User: The target is GTP pyrophosphokinase: MSSLERAIALAAQAHAGQVDKGGAPYILHPLRVMLRLTHPEARIVAVLHDVLEDCPITPEQLRGEGFSEEVLAALLALTKVAGEDYPAFIRRAGANPLARQVKLADLAENSDLSRIPEPGAEDLRRLEKYRQATDYLNSLACD
The starting nanobody is: QVQLQESGGGLVQAGGSLRLSCAASGNISSFNSMGWYRQAPGKEREFVAAILGDSTAMYADSVKGRFTISRDNAKNTVYLQMNSLKPEDTAVYYCASGRKSYWGQGTQVTVSS

Predicted starting complex, target first:
Amino acid sequence: MSSLERAIALAAQAHAGQVDKGGAPYILHPLRVMLRLTHPEARIVAVLHDVLEDCPITPEQLRGEGFSEEVLAALLALTKVAGEDYPAFIRRAGANPLARQVKLADLAENSDLSRIPEPGAEDLRRLEKYRQATDYLNSLACD
Amino acid sequence: QVQLQESGGGLVQAGGSLRLSCAASGNISSFNSMGWYRQAPGKEREFVAAILGDSTAMYADSVKGRFTISRDNAKNTVYLQMNSLKPEDTAVYYCASGRKSYWGQGTQVTVSS
């Protein structure tokens, strides 16, 4: 029921004033992840995928905006829980087909070396972690 | 790290008003979205209100029209104006940051009939 346009507007409102490590507006990241996808619900999930992490609103508030239960389940699967290690988080995200698509797009965006002109040791360690997560998630997908 | 301190709670008669404050300090460069939750004895913590990075407000249905969330960025403070208070609003009120797991210590609001 709620539109992609509403999802974009809400994400922009939630992330307003937030910057990434390079000082760019944070909203650009979920927008770039969204643009890697074509399925309508995957785009909605992608643009909202950090809102529950970064904003103190609830899945109930998102339901009140008219987002479907499928979108909400995927958003929850993409929101790391307290005490969850990264491999467990990736397995949980991969178990939801919509979240899996979005997480693959998110990993692809985070692995884009063209935005890291001089990667250090920490950057390379993160890239290897992302490569391992991507390989795992692709092993689950059947095309 | 961000530190959150709630204040402004107290005892008030039904129909009365209180204004809660949440002052943020520490590494506030990541401060953009804030919210209020409340927890009554024996109940789960529940959402009350949030103010998004662009200052758009969202409210739980139970408080719409009675509560107003606002912020003063010069003071790094978020407010919850609570009008037309009901005994059902009695709870400890917690301020929360959008950076997950940053919570204040809470301030008690007691509304007597």
Where do they meet?

Advisor: Numbering each chain sequentially, the nanobody's CDR1 and CDR2 meet target Gln13 and Ala14, while CDR2 and the framework cover the target's Pro56 to Gln61 stretch. CDR3 reaches target Asp54 and Lys80. Every structure and binding effect here is computed, not measured.

User: Does the nanobody bind more tightly with A50G, D54T and R99Y?

Advisor: No, far less tightly, by prediction. Originally, binder Ala50 rests on target Pro56, binder Asp54 holds target Gln13, and binder Arg99 forms a salt bridge with target Asp54. The variant has no reliable pose, and no single mutation can be blamed.

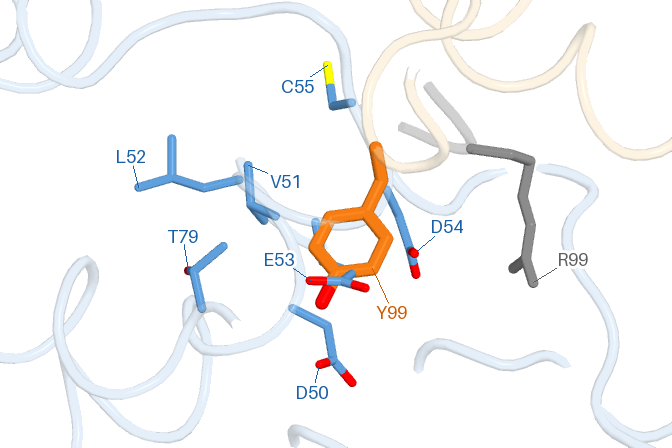
R99Y overlaid on the earlier pose near target Asp54, with the old side chain gray, the new orange and target residues blue. Throughout, dashed lines are the polar contacts of just the one model drawn; some don't hold up in repeat predictions, and the text doesn't count them.

User: Does N32R, in CDR1, damage the interface?

Advisor: No, it likely benefits binding. Asn32 only grazes target Ala16 and Gln18, whereas arginine lies against target Gly17 and hydrogen-bonds to its backbone, probably thanks to its longer reach. Binder Ser30 also gains a hydrogen bond to target Gln18. This becomes the best design so far.

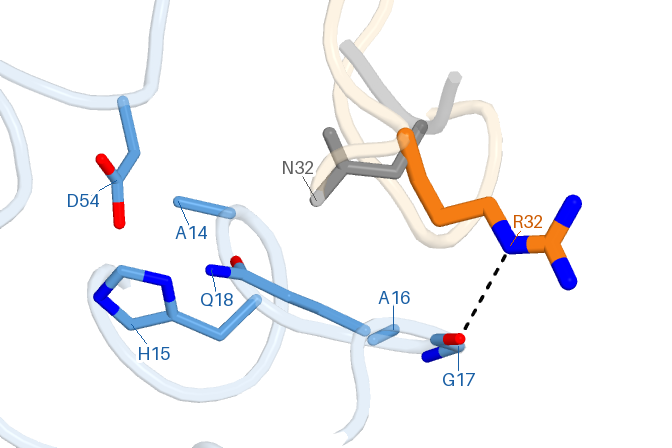
N32R beside target Ala16, Gly17 and Gln18.

User: How would you characterise L52F, in CDR2?

Advisor: Very unfavourable: predicted binding suffers badly. The binder's leucine nestles against target Gln13 and Ala14. Phenylalanine yields no dependable pose, perhaps because its rigid ring fits poorly there.

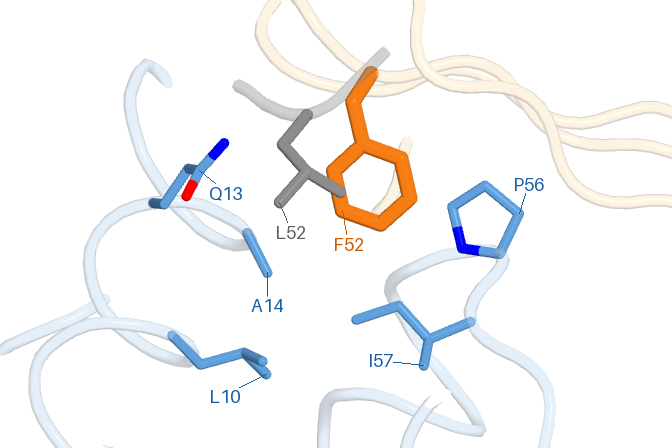
L52F near target Gln13 and Ala14.

User: Which way does binding move with S29H, S33Y and S97L?

Advisor: Sharply downward, in the prediction. Binder Ser33 hydrogen-bonds to target Ala14's backbone and touches target Cys55, while the other two serines make only glancing contact. All three replacements are larger, so crowding is plausible, but there is no trustworthy pose to confirm it.

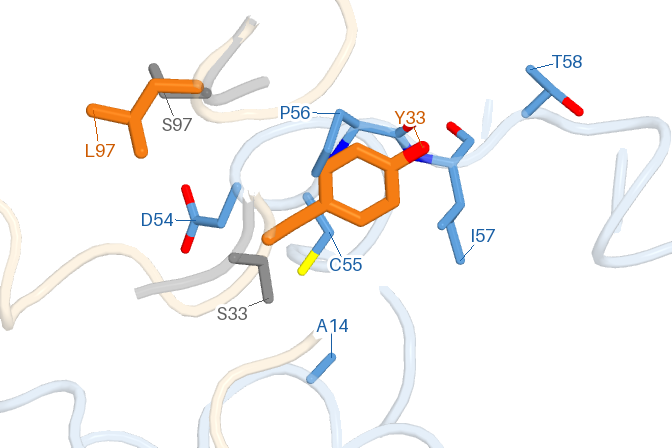
S33Y and S97L overlaid on the earlier pose near target Ala14 and Cys55.

User: Up, down or flat for L52S?

Advisor: Far down, as modelled, with no settled pose. Serine is too short and polar to replace leucine's packing on target Gln13 and Ala14. Since phenylalanine also fares badly, this spot seems to need both nonpolar surface and a particular shape.

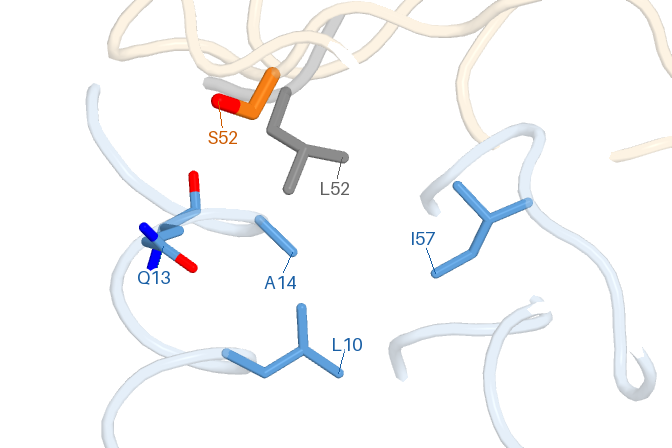
L52S overlaid on the earlier pose near target Gln13 and Ala14.

User: Do A50L, Y59F and G98L tighten binding?

Advisor: No, predicted binding is much weaker. Binder Ala50 sits on target Pro56, binder Gly98 skims target Glu53 through Pro56, and binder Tyr59 brushes target Gln61. The leucines may lack room, though the variant's uncertain placement leaves the cause open.

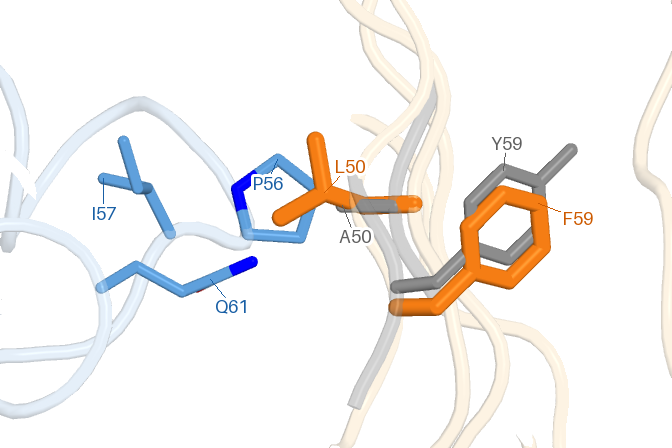
A50L and Y59F near target Pro56 and Gln61.

User: Does R32E harm the interface?

Advisor: Yes, binding likely suffers greatly. Glutamate cannot donate arginine's hydrogen bond to target Gly17's backbone and scarcely reaches that loop. The nanobody shifts, gaining some contacts but losing hydrogen bonds from its Ser30 to target Gln18 and its Tyr37 to target Pro56.

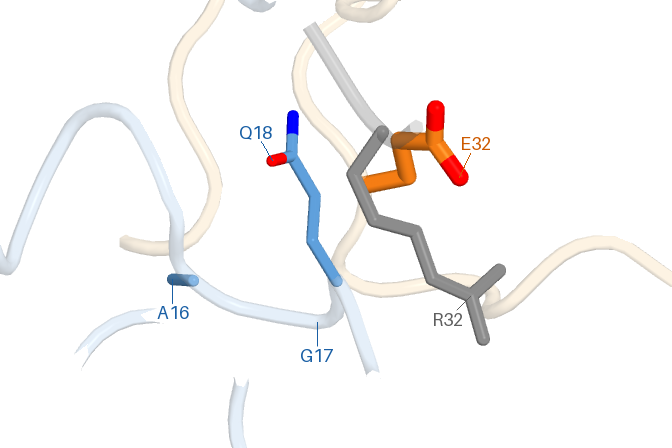
R32E beside target Ala16, Gly17 and Gln18.

User: What is the effect of K100S, in CDR3?

Advisor: Neutral: predicted binding is about the same. Lysine forms a salt bridge with target Glu53 but also sits near the positive target Lys80. Serine gives up both attraction and repulsion, which may cancel. The best design so far keeps lysine.

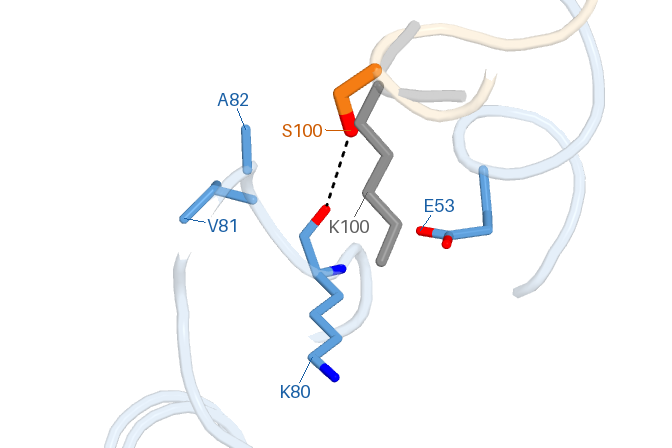
K100S near target Glu53 and Lys80.

User: In which direction do R32Q, G53M and S97E take binding?

Advisor: Steeply downward, by computation, without a credible pose. They replace binder Arg32, which holds target Gly17; binder Gly53, whose backbone bonds to target Gln13 and Ala14; and binder Ser97, lightly touching target Asp54. Bulk or charge repulsion could contribute, but neither is isolated.

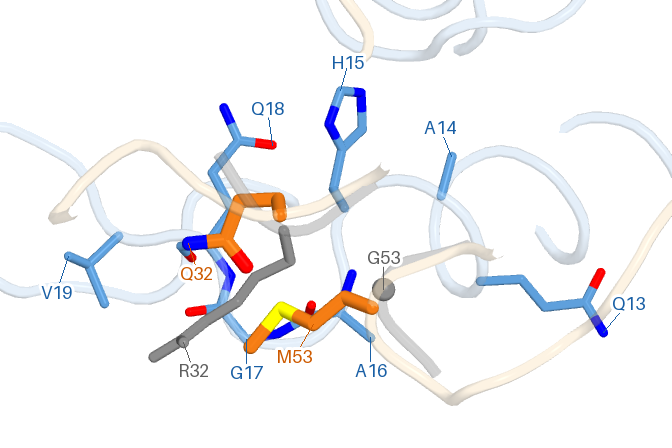
G53M and R32Q overlaid on the earlier pose near target Gln13 through Val19.

User: Up, down or flat for S30Q, G53N and S97M?

Advisor: Well down, in the prediction. Binder Gln30 gains a hydrogen bond to target Val19 and binder Asn53 gains one to target Ala16, while binder Met97 finds no steady partner. However, binder Arg32 loses its hold on target Gly17, which may outweigh those additions.

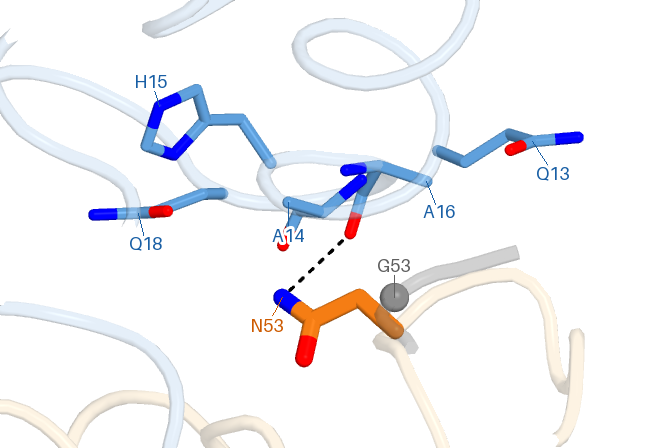
G53N near target Gln13, Ala14 and Ala16.

User: Is binding tighter with G53L, D54T and M58L, all in CDR2?

Advisor: No, it is expected to be far weaker. Binder Gly53 and Asp54 pair their backbones with target Gln13, and binder Met58 lies on target Ile57 and Gln61. Branched side chains might distort this turn, but no reliable pose emerges.

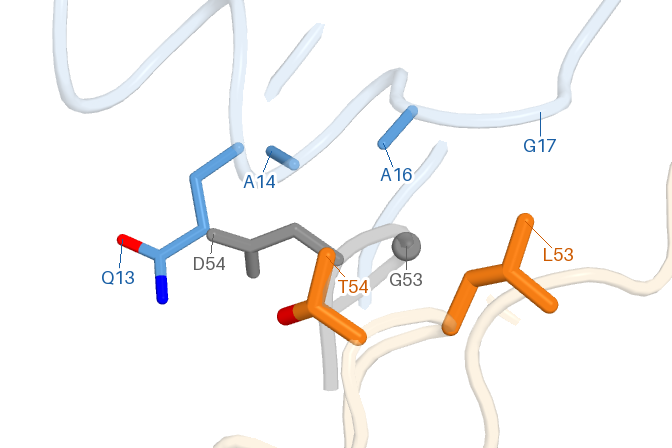
D54T and G53L near target Gln13 and Ala14.

User: Does K100L hurt the interface?

Advisor: No, binding likely holds. Leucine loses the salt bridge to target Glu53 and makes no lasting contact. As with serine, this suggests the lysine side chain adds little overall. The mutation is not carried forward.

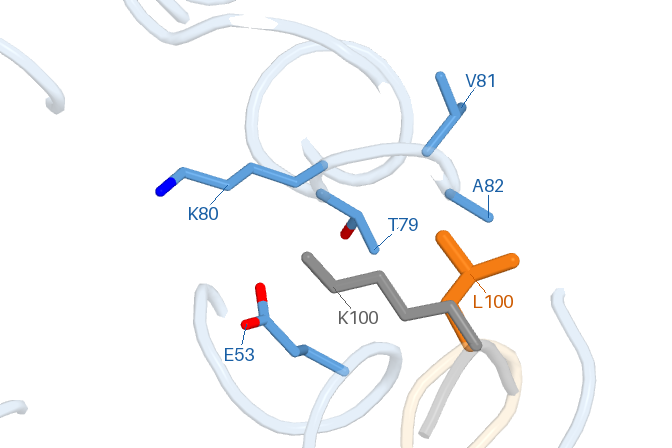
K100L near target Glu53 and Lys80.

User: How would you describe A50K, in CDR2?

Advisor: Strongly unfavourable: modelled binding falls, and the placement becomes uncertain. Alanine's methyl group rests against target Pro56, a nonpolar contact that probably cannot accommodate a long, charged lysine.

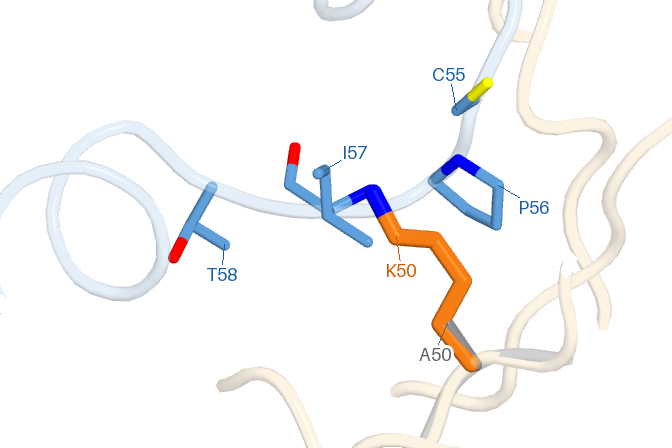
A50K overlaid on the earlier pose near target Pro56.

User: Which way does binding go with A57T, R99Y and S101G?

Advisor: Upward: predicted binding improves. Binder Arg99 by now just leans on target Leu52. Tyrosine also packs against target Thr58 and Pro59, and its backbone hydrogen-bonds with target Leu52 and Cys55. Binder Thr57 makes no steady contact, and binder Gly101 very little.

Tyrosine is the likeliest contributor, though this step cannot separate the three, and it fared differently in the first step's combination. All three join the best design so far.

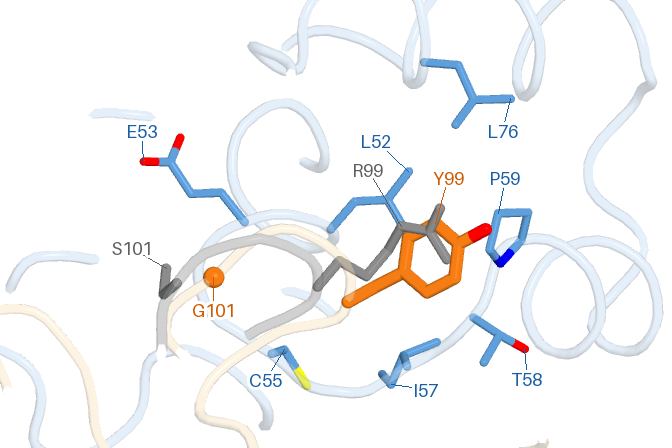
R99Y and S101G near target Leu52, Thr58 and Pro59.

User: Up, down or flat for A50Y, D54H and G98V?

Advisor: Far down, as computed, with no convincing pose. Binder Ala50 and Gly98, both beside target Pro56, become bulkier, and the binder's Asp54, hydrogen-bonded to target Gln13, is replaced. Crowding would fit, but remains an inference.

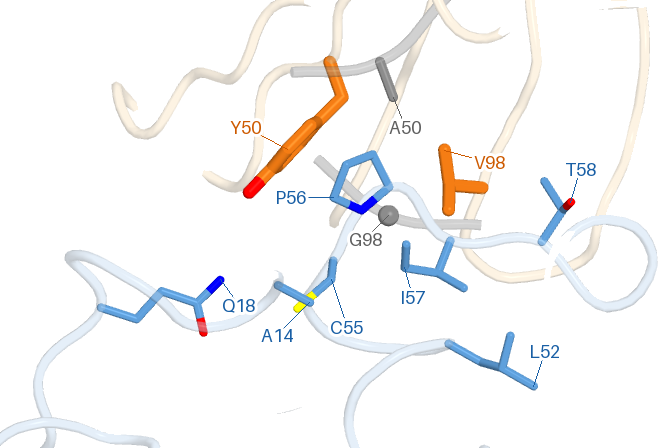
G98V and A50Y near target Cys55 and Pro56.

User: Does Y99S give tighter binding?

Advisor: No, predicted binding is much looser. Serine still hydrogen-bonds to target Leu52's backbone but loses the packing on target Leu52, Thr58 and Pro59. Binder Tyr37 also loses its hydrogen bond to target Pro56. This single mutation suggests the ring matters beyond the backbone pairing.

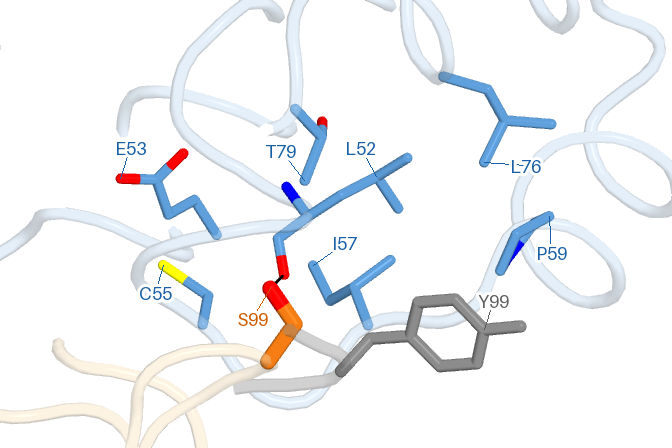
Y99S near target Leu52, Cys55 and Pro59.

User: Do S30R, F31E and S33N, in CDR1, damage the interface?

Advisor: Yes, binding likely suffers heavily. Binder Arg30 loses serine's backbone hydrogen bond to target Gln18, and binder Glu31 loses phenylalanine's faint contacts. Binder Asn33 keeps the bond to target Ala14 and adds one to target Asp54. The contacts do not single out a cause.

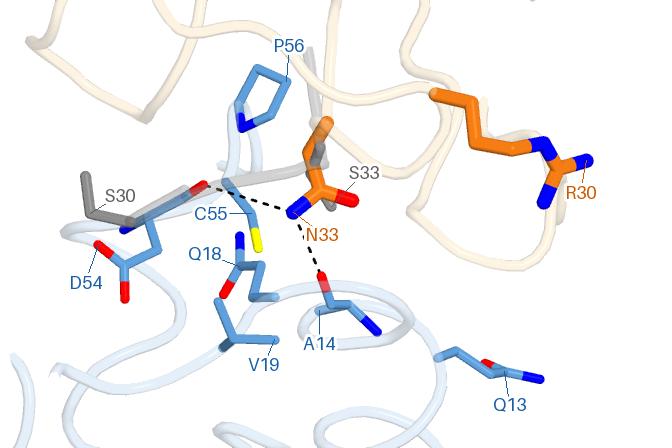
S33N and S30R near target Ala14, Gln18 and Asp54.

User: Which design is best overall?

Advisor: The one carrying N32R, A57T, R99Y and S101G, predicted to bind far better than the start, with a confidently modelled interface.
Its sequence is: QVQLQESGGGLVQAGGSLRLSCAASGNISSFRSMGWYRQAPGKEREFVAAILGDSTTMYADSVKGRFTISRDNAKNTVYLQMNSLKPEDTAVYYCASGYKGYWGQGTQVTVSS

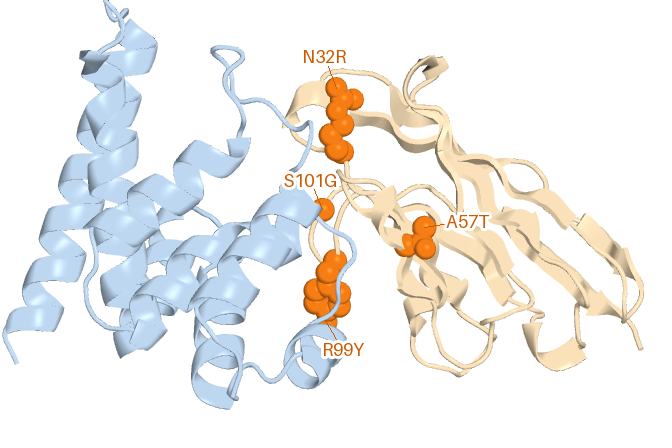
The final complex, with the target pale blue, the nanobody pale orange and the mutated side chains as orange spheres.

User: What does this target want from a binder?

Advisor: The predictions favor gripping exposed target backbone, supported by well-fitted packing. In the binder, they favor a long hydrogen-bond donor, Arg32, reaching target Gly17, and an aromatic Tyr99 against target Leu52, Thr58 and Pro59. Small binder Ala50 and framework Tyr37 suit target Pro56, while binder Leu52 suits target Gln13 and Ile57.

Binder Ser30, Ser33, Gly53, Asp54, Ser97 and Gly98 seem worth keeping, although they were only changed in combinations. Binder position 100 tolerates serine or leucine. The predictions argue against glutamate at binder position 32, lysine at 50, phenylalanine or serine at 52, and serine at 99, and more tentatively against enlarging the small residues lying close to the target's backbone.